Engineer: The target is a lysozyme inhibitor from Pseudomonadota: MKYLIGASLIALALAGCNSYPAKNAPQENSVPSTPAETQVINFVGPMDLTIQLKSSDNFETAEMTDNSGRVHHLKQTVAASGVRLANDQGVSIHFKRGEGIVELVKDKPISITEYKK

The starting design is a 94-residue minibinder: SPHLSKKNRKKLRKAVKLLRKEIKKNRKIIVEEMGANPKQFLEFARMVAEEALVEGTSLDVIRDIIKEQDGPPLDEKELDFQVKMVHKVLKRVN

The predicted pose of the binder on its target:
Amino acid sequence: MKYLIGASLIALALAGCNSYPAKNAPQENSVPSTPAETQVINFVGPMDLTIQLKSSDNFETAEMTDNSGRVHHLKQTVAASGVRLANDQGVSIHFKRGEGIVELVKDKPISITEYKK
Amino acid sequence: SPHLSKKNRKKLRKAVKLLRKEIKKNRKIIVEEMGANPKQFLEFARMVAEEALVEGTSLDVIRDIIKEQDGPPLDEKELDFQVKMVHKVLKRVN
Repeated sequence: MKYLIGASLIALALAGCNSYPAKNAPQENSVPSTPAETQVINFVGPMDLTIQLKSSDNFETAEMTDNSGRVHHLKQTVAASGVRLANDQGVSIHFKRGEGIVELVKDKPISITEYKK
Repeated sequence: SPHLSKKNRKKLRKAVKLLRKEIKKNRKIIVEEMGANPKQFLEFARMVAEEALVEGTSLDVIRDIIKEQDGPPLDEKELDFQVKMVHKVLKRVN
């Protein structure tokens, strides 16, 4: 079955220990855990939906806040392009070039667009 | 995931090594044009290769596997790039 690449395999891939040997690692071998710089992306959707996505580790993880003020803790997952973050409760966001799709409820996609100011 | 034969697990390990090399060569395209994280892109490519070893390694089968992903659609250039990269790698390990 090939259709679940984005859902079930994402959790296994993030938890897996299939790291490169250190010899081929990027210049930075340490996990960035100290916030030097917090990145915030704001999105709007239909029915006055607002989404704030906030990260201090270059979107390896992020906090996503919706209109209700609910905070979702998401982890970056497998994606063919752009950046996808998800949790195990069916909440996800996938964005590329200022456009994206958020699922606040599993399998209920909502189109969103990044805005500044 | 499907259960892989011993032969296909060996092919997949070789494919992953080649995919790492291809991703390194094309890092600018993957990061700057496609907006992707190289680690997550590699894992996606690995999962496509794994499925293709079971279902078929032709360009059309690989294209269909990639197109079944949810999320923002790939444009034609991005899709062609990924299909060709995975196909090239699998051709070398078959």

How does it sit?

Analyst: All structures and effects here come from computation, not from experiment. The binder gathers around the target's loop from Thr77 to Gly82. Its second helix lays Gln40, Phe41, Glu43, Phe44 and Met47 against that loop, while its Glu78 forms salt bridges with target Lys96 and Arg97.

Engineer: Binder Glu55, in helix 2, has no lasting target contact. Is the Glu55 to Ile mutant better, worse or the same for binding?

Analyst: About the same, by prediction. The pose shifts, but isoleucine finds no steady partner either, which probably explains it. The starting design stays.

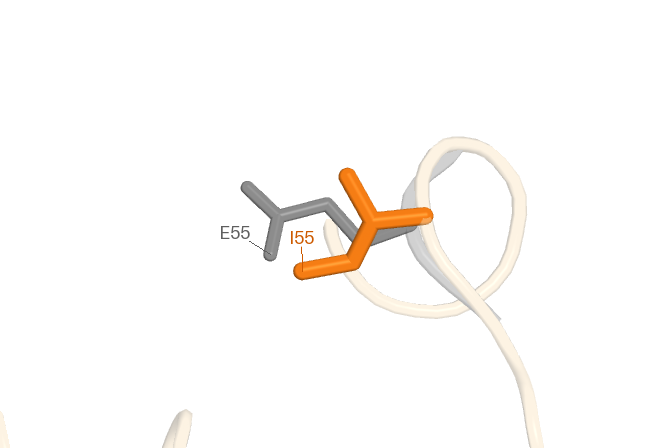
Glu55 to Ile, with the old binder laid onto the new pose, the old side chain gray and the new orange; target residues, otherwise blue, are too distant to appear. Here and below, any dashes link polar atoms that lie close in one sampled model; the text goes by what most predictions agree on, which may be fewer bonds.

Engineer: Binder Gly35, in a loop, grazes target Gly82 and Val83, and Met47 rests on target Leu9 and Val78. Would Gly35 to Gln with Met47 to Tyr make the binder better?

Analyst: Probably not; it looks far worse. No reliable pose emerges, so there are no contacts to interpret. The loop may need glycine's flexibility, or tyrosine may fit poorly.

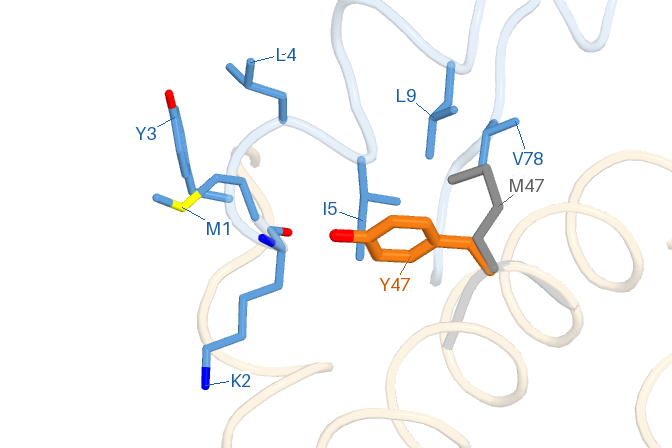
Met47 to Tyr, laid onto the earlier design's pose, near target Leu4, Ile5, Leu9 and Val78.

Engineer: Binder Gln40 lies against target Gln76, Thr77 and Val78, hydrogen bonding to the Val78 backbone. True or false: with Gln40 to Tyr, the binder no longer binds as well.

Analyst: False; it is predicted to bind far better, and becomes the best design so far. Tyrosine covers the same three residues and also reaches target Glu60 with a hydrogen bond, while binder Asn37 loses its own bond there. The ring likely supplies a broad packing surface while holding its hydroxyl near the carboxylate.

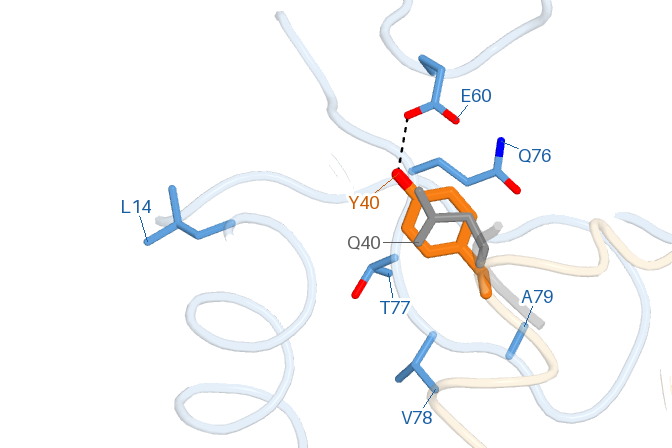
Gln40 to Tyr, with target Glu60, Gln76, Thr77 and Val78.

Engineer: Binder Phe44 covers target Val78, Ala79 and Ala80. Assume Phe44 to Leu is introduced, with Gly35 to Ser at that lightly touching loop position. Is binding predicted to drop?

Analyst: Yes, sharply, and the mutant cannot be placed with confidence. Losing the ring or restricting the loop could each be responsible.

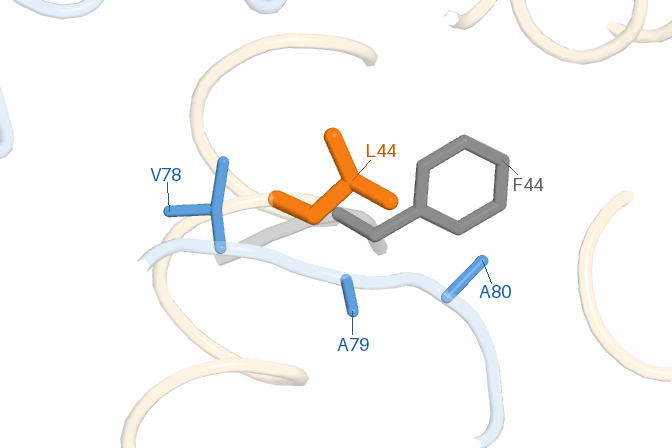
Phe44 to Leu, with target Val78, Ala79 and Ala80.

Engineer: Binder Glu33, in helix 1, bonds through its backbone to target Arg97, and Glu43 leans on target Val78. Is Glu33 to Asn with Glu43 to Leu better, worse or the same?

Analyst: Far worse in the prediction. Both contacts survive, but the pose moves and binder Phe44 leaves target Val78, while binder Gln82 settles against target Ala80. These small changes don't explain so large a drop.

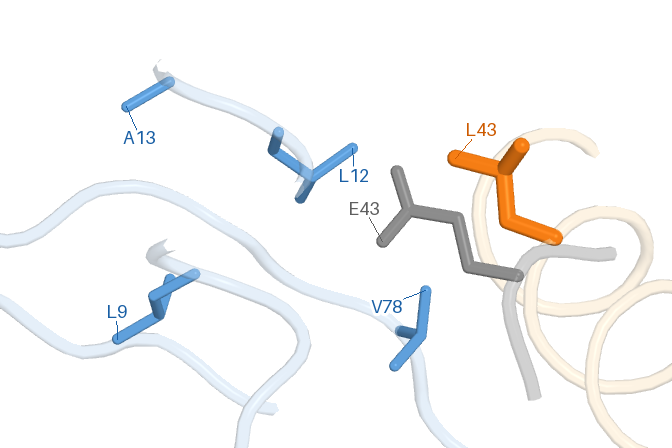
Glu43 to Leu, with target Leu9, Leu12, Ala13 and Val78.

Engineer: In the binder's loops, Ala36 touches target Ser81, and Pro73 only brushes target Lys96. Would Ala36 to Val with Pro73 to Leu improve it?

Analyst: Probably, yes, and both edits carry forward. In a shifted pose, Val36 meets target Ala79 and Ser81. Leu73 lies along target His94, Phe95 and Lys96, its backbone bonding to that lysine. Binder Pro72 loses target His94 and binder Phe44 loses target Val78, but the added nonpolar surface plausibly outweighs that. Neither edit can take the credit alone.

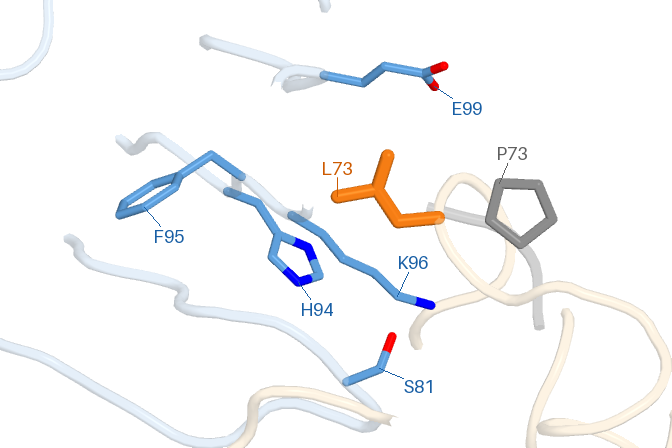
Pro73 to Leu, with target His94, Phe95 and Lys96.

Engineer: Binder Gln82, in helix 4, hydrogen bonds to the backbone of target Ala80. True or false: Gln82 to Val binds less well than the best design so far.

Analyst: False; predicted binding is about level, and the edit is not kept. Valine makes no steady contact, but the binder resettles, with its Glu78 bonding to target Ser81 and its Val36 reaching target Ala80. Such gains may offset the lost bond.

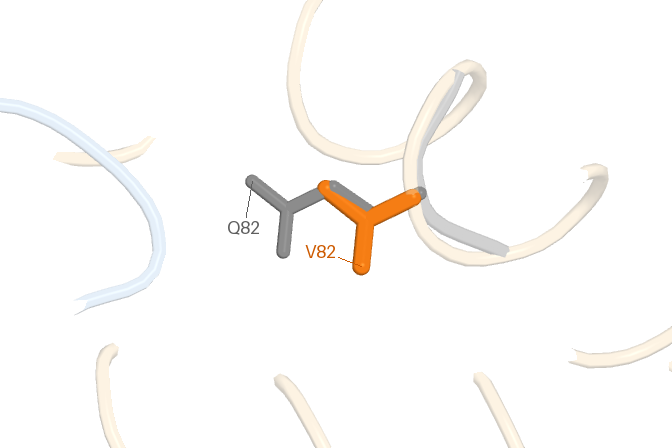
Gln82 to Val, with the old binder laid onto the new pose and no target residue near enough to draw.

Engineer: Binder Phe41 sits on target Ala80, and binder Glu78 pairs with target Lys96. Assume Phe41 to Gly and Glu78 to Tyr. Is binding predicted to drop?

Analyst: Yes, by a lot. Gly41 scarcely reaches target Ala79, Tyr78 just skims target Arg97, and the pose shifts. A packing ring and a salt bridge vanish together, and glycine may also loosen the helix, so the blame can't be divided.

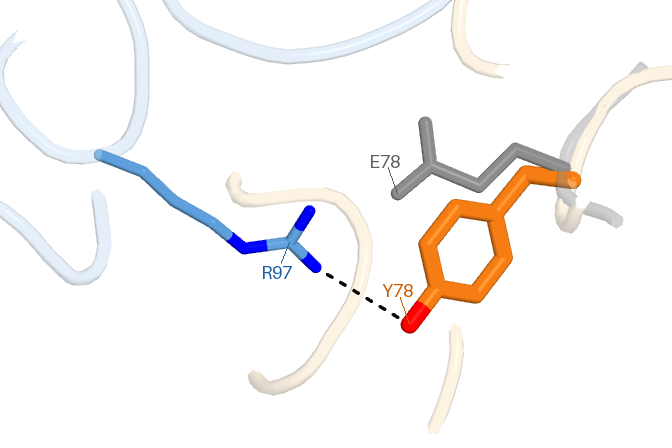
Glu78 to Tyr beside target Arg97, with the old binder laid onto the new pose.

Engineer: Binder Tyr40 spans target Glu60, Gln76, Thr77 and Val78. Is Tyr40 to Asn better, worse or the same?

Analyst: Far worse, as modelled. Asparagine bonds to target Gln76 and the Thr77 backbone, but misses Glu60, and binder Phe41 and Gln82 lose their hold on target Ala80. Hydrogen bonds from a short side chain apparently can't replace the ring's reach and surface.

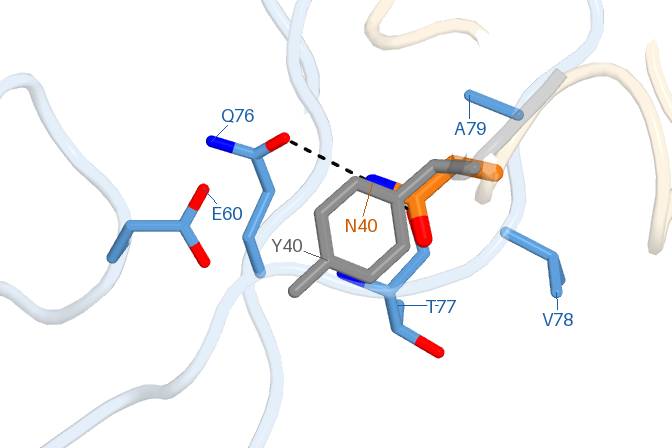
Tyr40 to Asn, with target Glu60, Gln76, Thr77 and Val78.

Engineer: Would the binder benefit from Tyr40 to Thr at that same site, plus Phe44 to Trp, where the ring now touches target Ala79 and Ala80?

Analyst: Probably not; it looks far worse. Threonine touches target Gln76 and Thr77, bonding to the former, but loses Glu60 and Val78. Tryptophan gains no new partners. Losing tyrosine could be enough to explain this, though the larger ring may contribute.

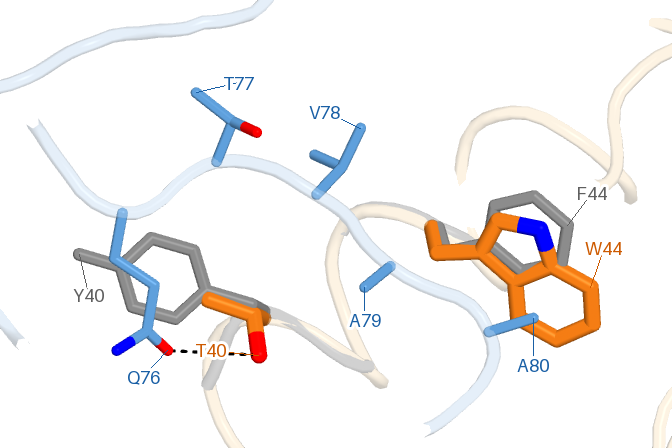
Tyr40 to Thr and Phe44 to Trp along target Gln76 through Ala80, with the old binder laid onto the new pose.

Engineer: Binder Glu33 has its backbone bond to target Arg97, and the binder's loop residue Leu74 touches target Ala80. True or false: Glu33 to Arg with Leu74 to Ile weakens binding.

Analyst: False; predicted binding improves, making this the best design so far. Arg33 keeps the bond, despite bringing a like charge near target Arg97, and Ile74 meets target Ser81. As the pose shifts, binder Met34, Phe44 and Gln69 gain contacts with target Ser81, Val78 and Leu4, respectively. That reseating may be the benefit, whichever edit causes it.

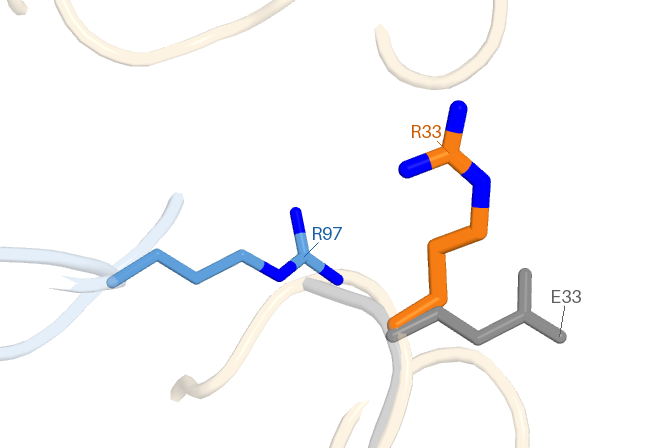
Glu33 to Arg beside target Arg97, with the old binder laid onto the new pose.

Engineer: Binder Leu73 lines target His94 through Lys96, and Gln82 bonds to the backbone of target Ala80. With Leu73 to Tyr and Gln82 to Phe, is binding predicted to drop?

Analyst: Yes, steeply. Tyr73 adds hydrogen bonds to target Ser81, Gly100 and Ile101 but leaves Phe95, and Phe82 rests on target Ala80 without the bond. Binder Lys39 also loses a salt bridge to target Glu60. The bulkier rings may push the binder into a poorer pose despite the new bonds.

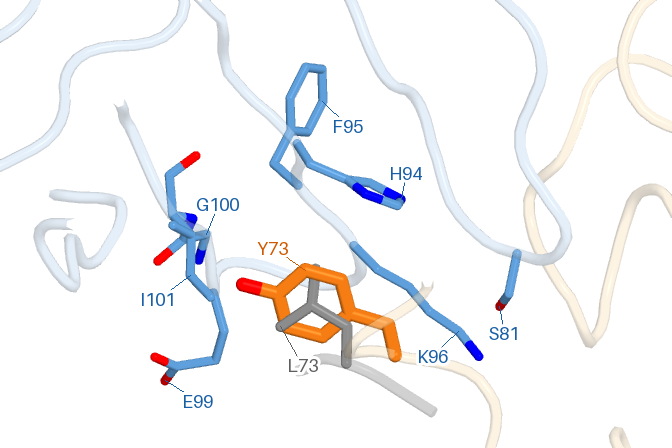
Leu73 to Tyr, with target Ser81, His94, Phe95, Lys96, Gly100 and Ile101.

Engineer: Binder Asp70, in helix 3, has no stable target partner. Is Asp70 to Ala better, worse or the same?

Analyst: Better, by prediction, and it is kept. Alanine only grazes target Tyr3, Ala80 and His94, so contacts explain little. Perhaps it avoids the cost of partly burying an unpaired charge.

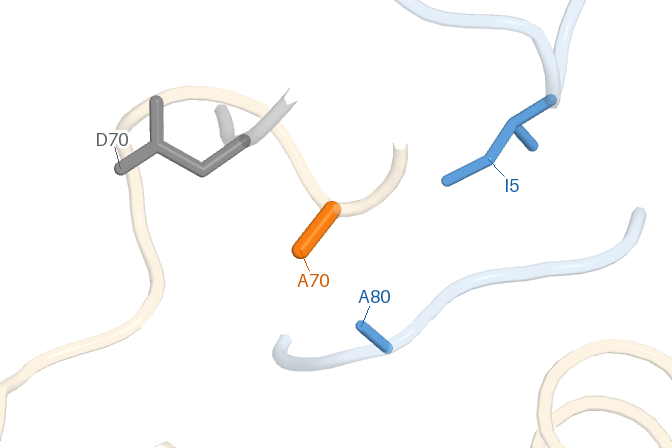
Asp70 to Ala, with target Ile5 and Ala80.

Engineer: Binder Arg20, in helix 1, makes no steady contact, while Phe44 again covers target Val78 through Ala80. Would Arg20 to Glu with Phe44 to Val help?

Analyst: Probably not; it looks much worse. Valine keeps target Ala79 and Ala80 but misses Val78, and in the shifted pose binder Leu73 loses its bond to target Lys96. The missing ring is a likely cause, though the charge reversal can't be excluded.

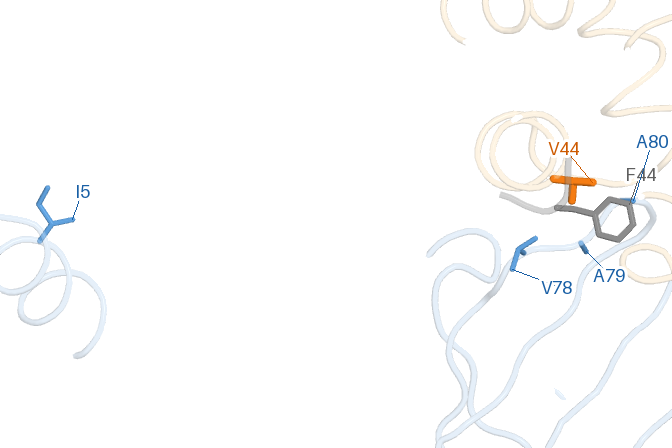
Phe44 to Val, with target Ile5, Val78, Ala79 and Ala80.

Engineer: Binder Met47 touches target Val78. True or false: with Met47 to Val, it no longer binds as well.

Analyst: False; it is expected to bind about as well. Valine touches target Leu9 instead, seemingly trading one nonpolar contact for another. Methionine stays.

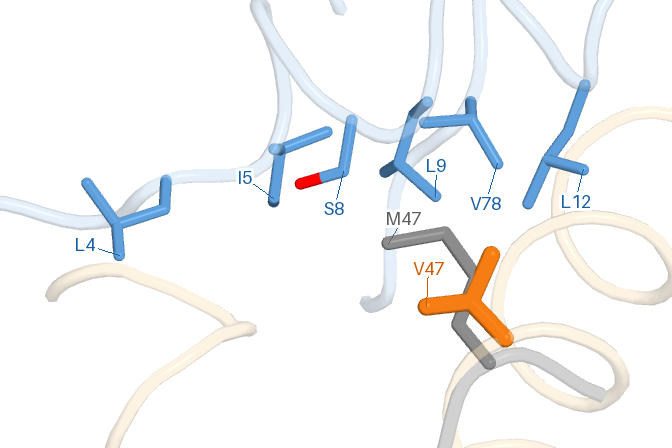
Met47 to Val, with target Ile5, Leu9, Leu12 and Val78.

Engineer: Binder Arg33 bonds to target Arg97, and Glu68, in helix 3, brushes target Lys2 and Tyr3. Assume Arg33 to Glu and Glu68 to Arg. Is binding predicted to drop?

Analyst: No, it is predicted to stay level, and neither edit is kept. The pose shifts, Arg68 has no steady partner and Glu33 retains the bond. That bond uses the backbone, which may be why either charge can serve.

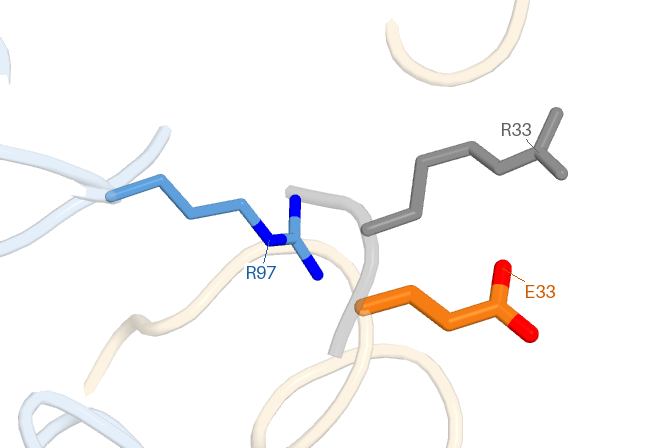
Arg33 to Glu, with target Arg97.

Engineer: Back at binder Met47, against target Val78, is Met47 to Leu better, worse or the same?

Analyst: The same, near enough, in the prediction, so it is not adopted. Leucine hardly reaches target Val78, while binder Gln69 gains a bond to the backbone of target Leu4. Methionine's contact seems to contribute little.

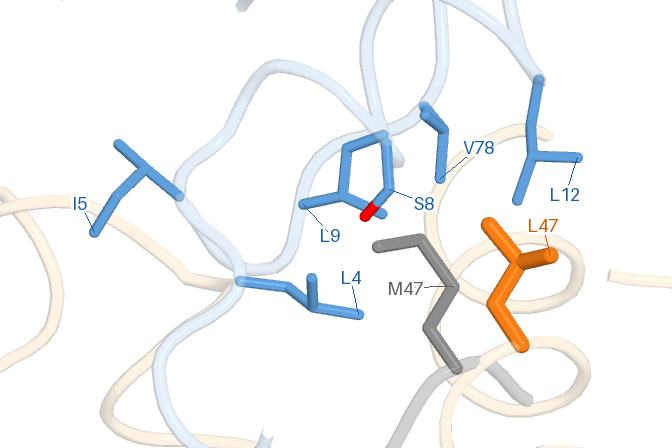
Met47 to Leu, with target Leu4, Leu9 and Val78.

Engineer: Binder Phe41 and Met47 rest on target Ala80 and Val78, respectively. Would Phe41 to Tyr with Met47 to Phe make it better?

Analyst: Probably not; it looks unchanged, and the best design so far stands. Tyr41 keeps target Ala80, and Phe47 meets target Leu9. Since a ring can fit at 47, Gly35 to Gln becomes more suspect in the earlier mutant containing Tyr47, though that is unproven.

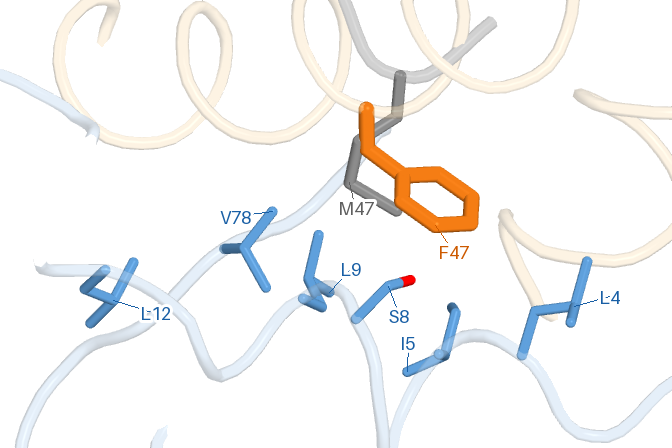
Met47 to Phe, with target Ile5, Leu9, Leu12 and Val78.

Engineer: Binder Pro72 sits against target Tyr3 and Ile101, and Leu73 against target His94 through Lys96. True or false: Pro72 to Ser with Leu73 to Val binds less well.

Analyst: True, it is predicted to bind less well. Serine retains only a faint touch on target Ile101. Valine meets target Ser81, His94 and Lys96, but loses Phe95 and the backbone bond. The smaller pair probably covers this surface less fully.

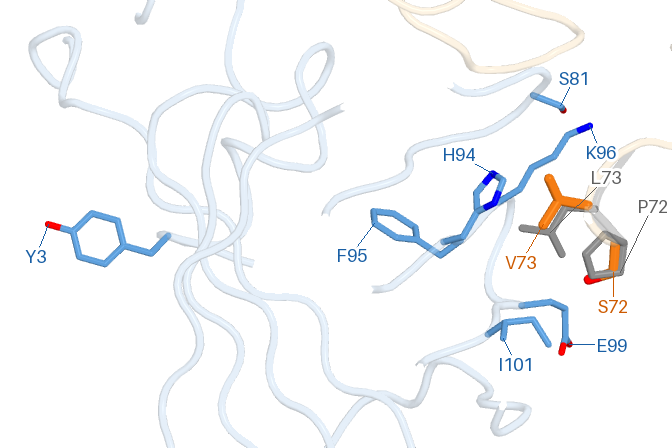
Leu73 to Val and Pro72 to Ser, with target Tyr3, His94, Phe95, Lys96 and Ile101.

Engineer: Which design comes out best overall?

Analyst: The one carrying Glu33 to Arg, Ala36 to Val, Gln40 to Tyr, Asp70 to Ala, Pro73 to Leu and Leu74 to Ile. It is predicted to bind far better than the start, with a confidently modelled interface.

Its sequence is: SPHLSKKNRKKLRKAVKLLRKEIKKNRKIIVERMGVNPKYFLEFARMVAEEALVEGTSLDVIRDIIKEQAGPLIDEKELDFQVKMVHKVLKRVN

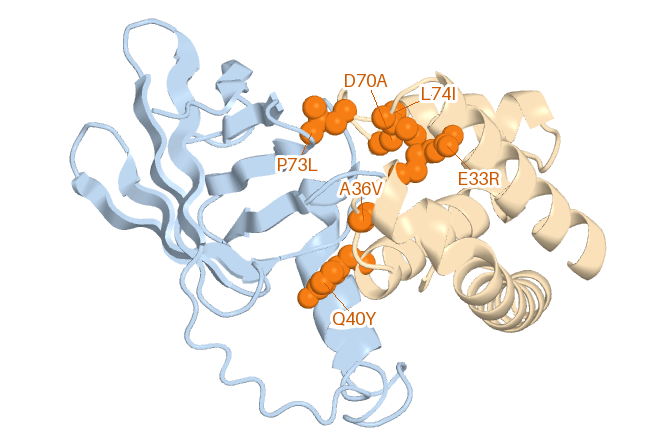
The whole final complex, with the target pale blue, the binder pale orange and side chains that differ from the start as orange spheres.

Engineer: What does this target want from a binder?

Analyst: The predictions favor aromatic and nonpolar cover for the target's loop around Val78, Ala79 and Ala80. The clearest case is tyrosine at binder position 40, which lies against that loop and bonds to target Glu60. They also favor keeping the binder's Phe44 and a ring at 41, and having Val36 alongside Leu73, which with Pro72 covers the target's strands. That evidence comes from paired edits.

Among the binder's polar groups, the favored design keeps Glu78 paired with target Lys96, along with backbone bonds from positions 33, 34 and 73. At 70, alanine is preferred to aspartate. Arg33 and Ile74 help as a pair, though the positive charge looks dispensable. Position 47 accepts several nonpolar side chains, and 55 and 82 each tolerate a branched nonpolar one.

The predictions argue against short polar residues at binder position 40, and against shrinking 72 and 73 together. Every mutant that replaces Gly35, Glu43, Phe44 or Glu78 fares far worse, as does the one with rings at both 73 and 82, although none of these isolates a single cause.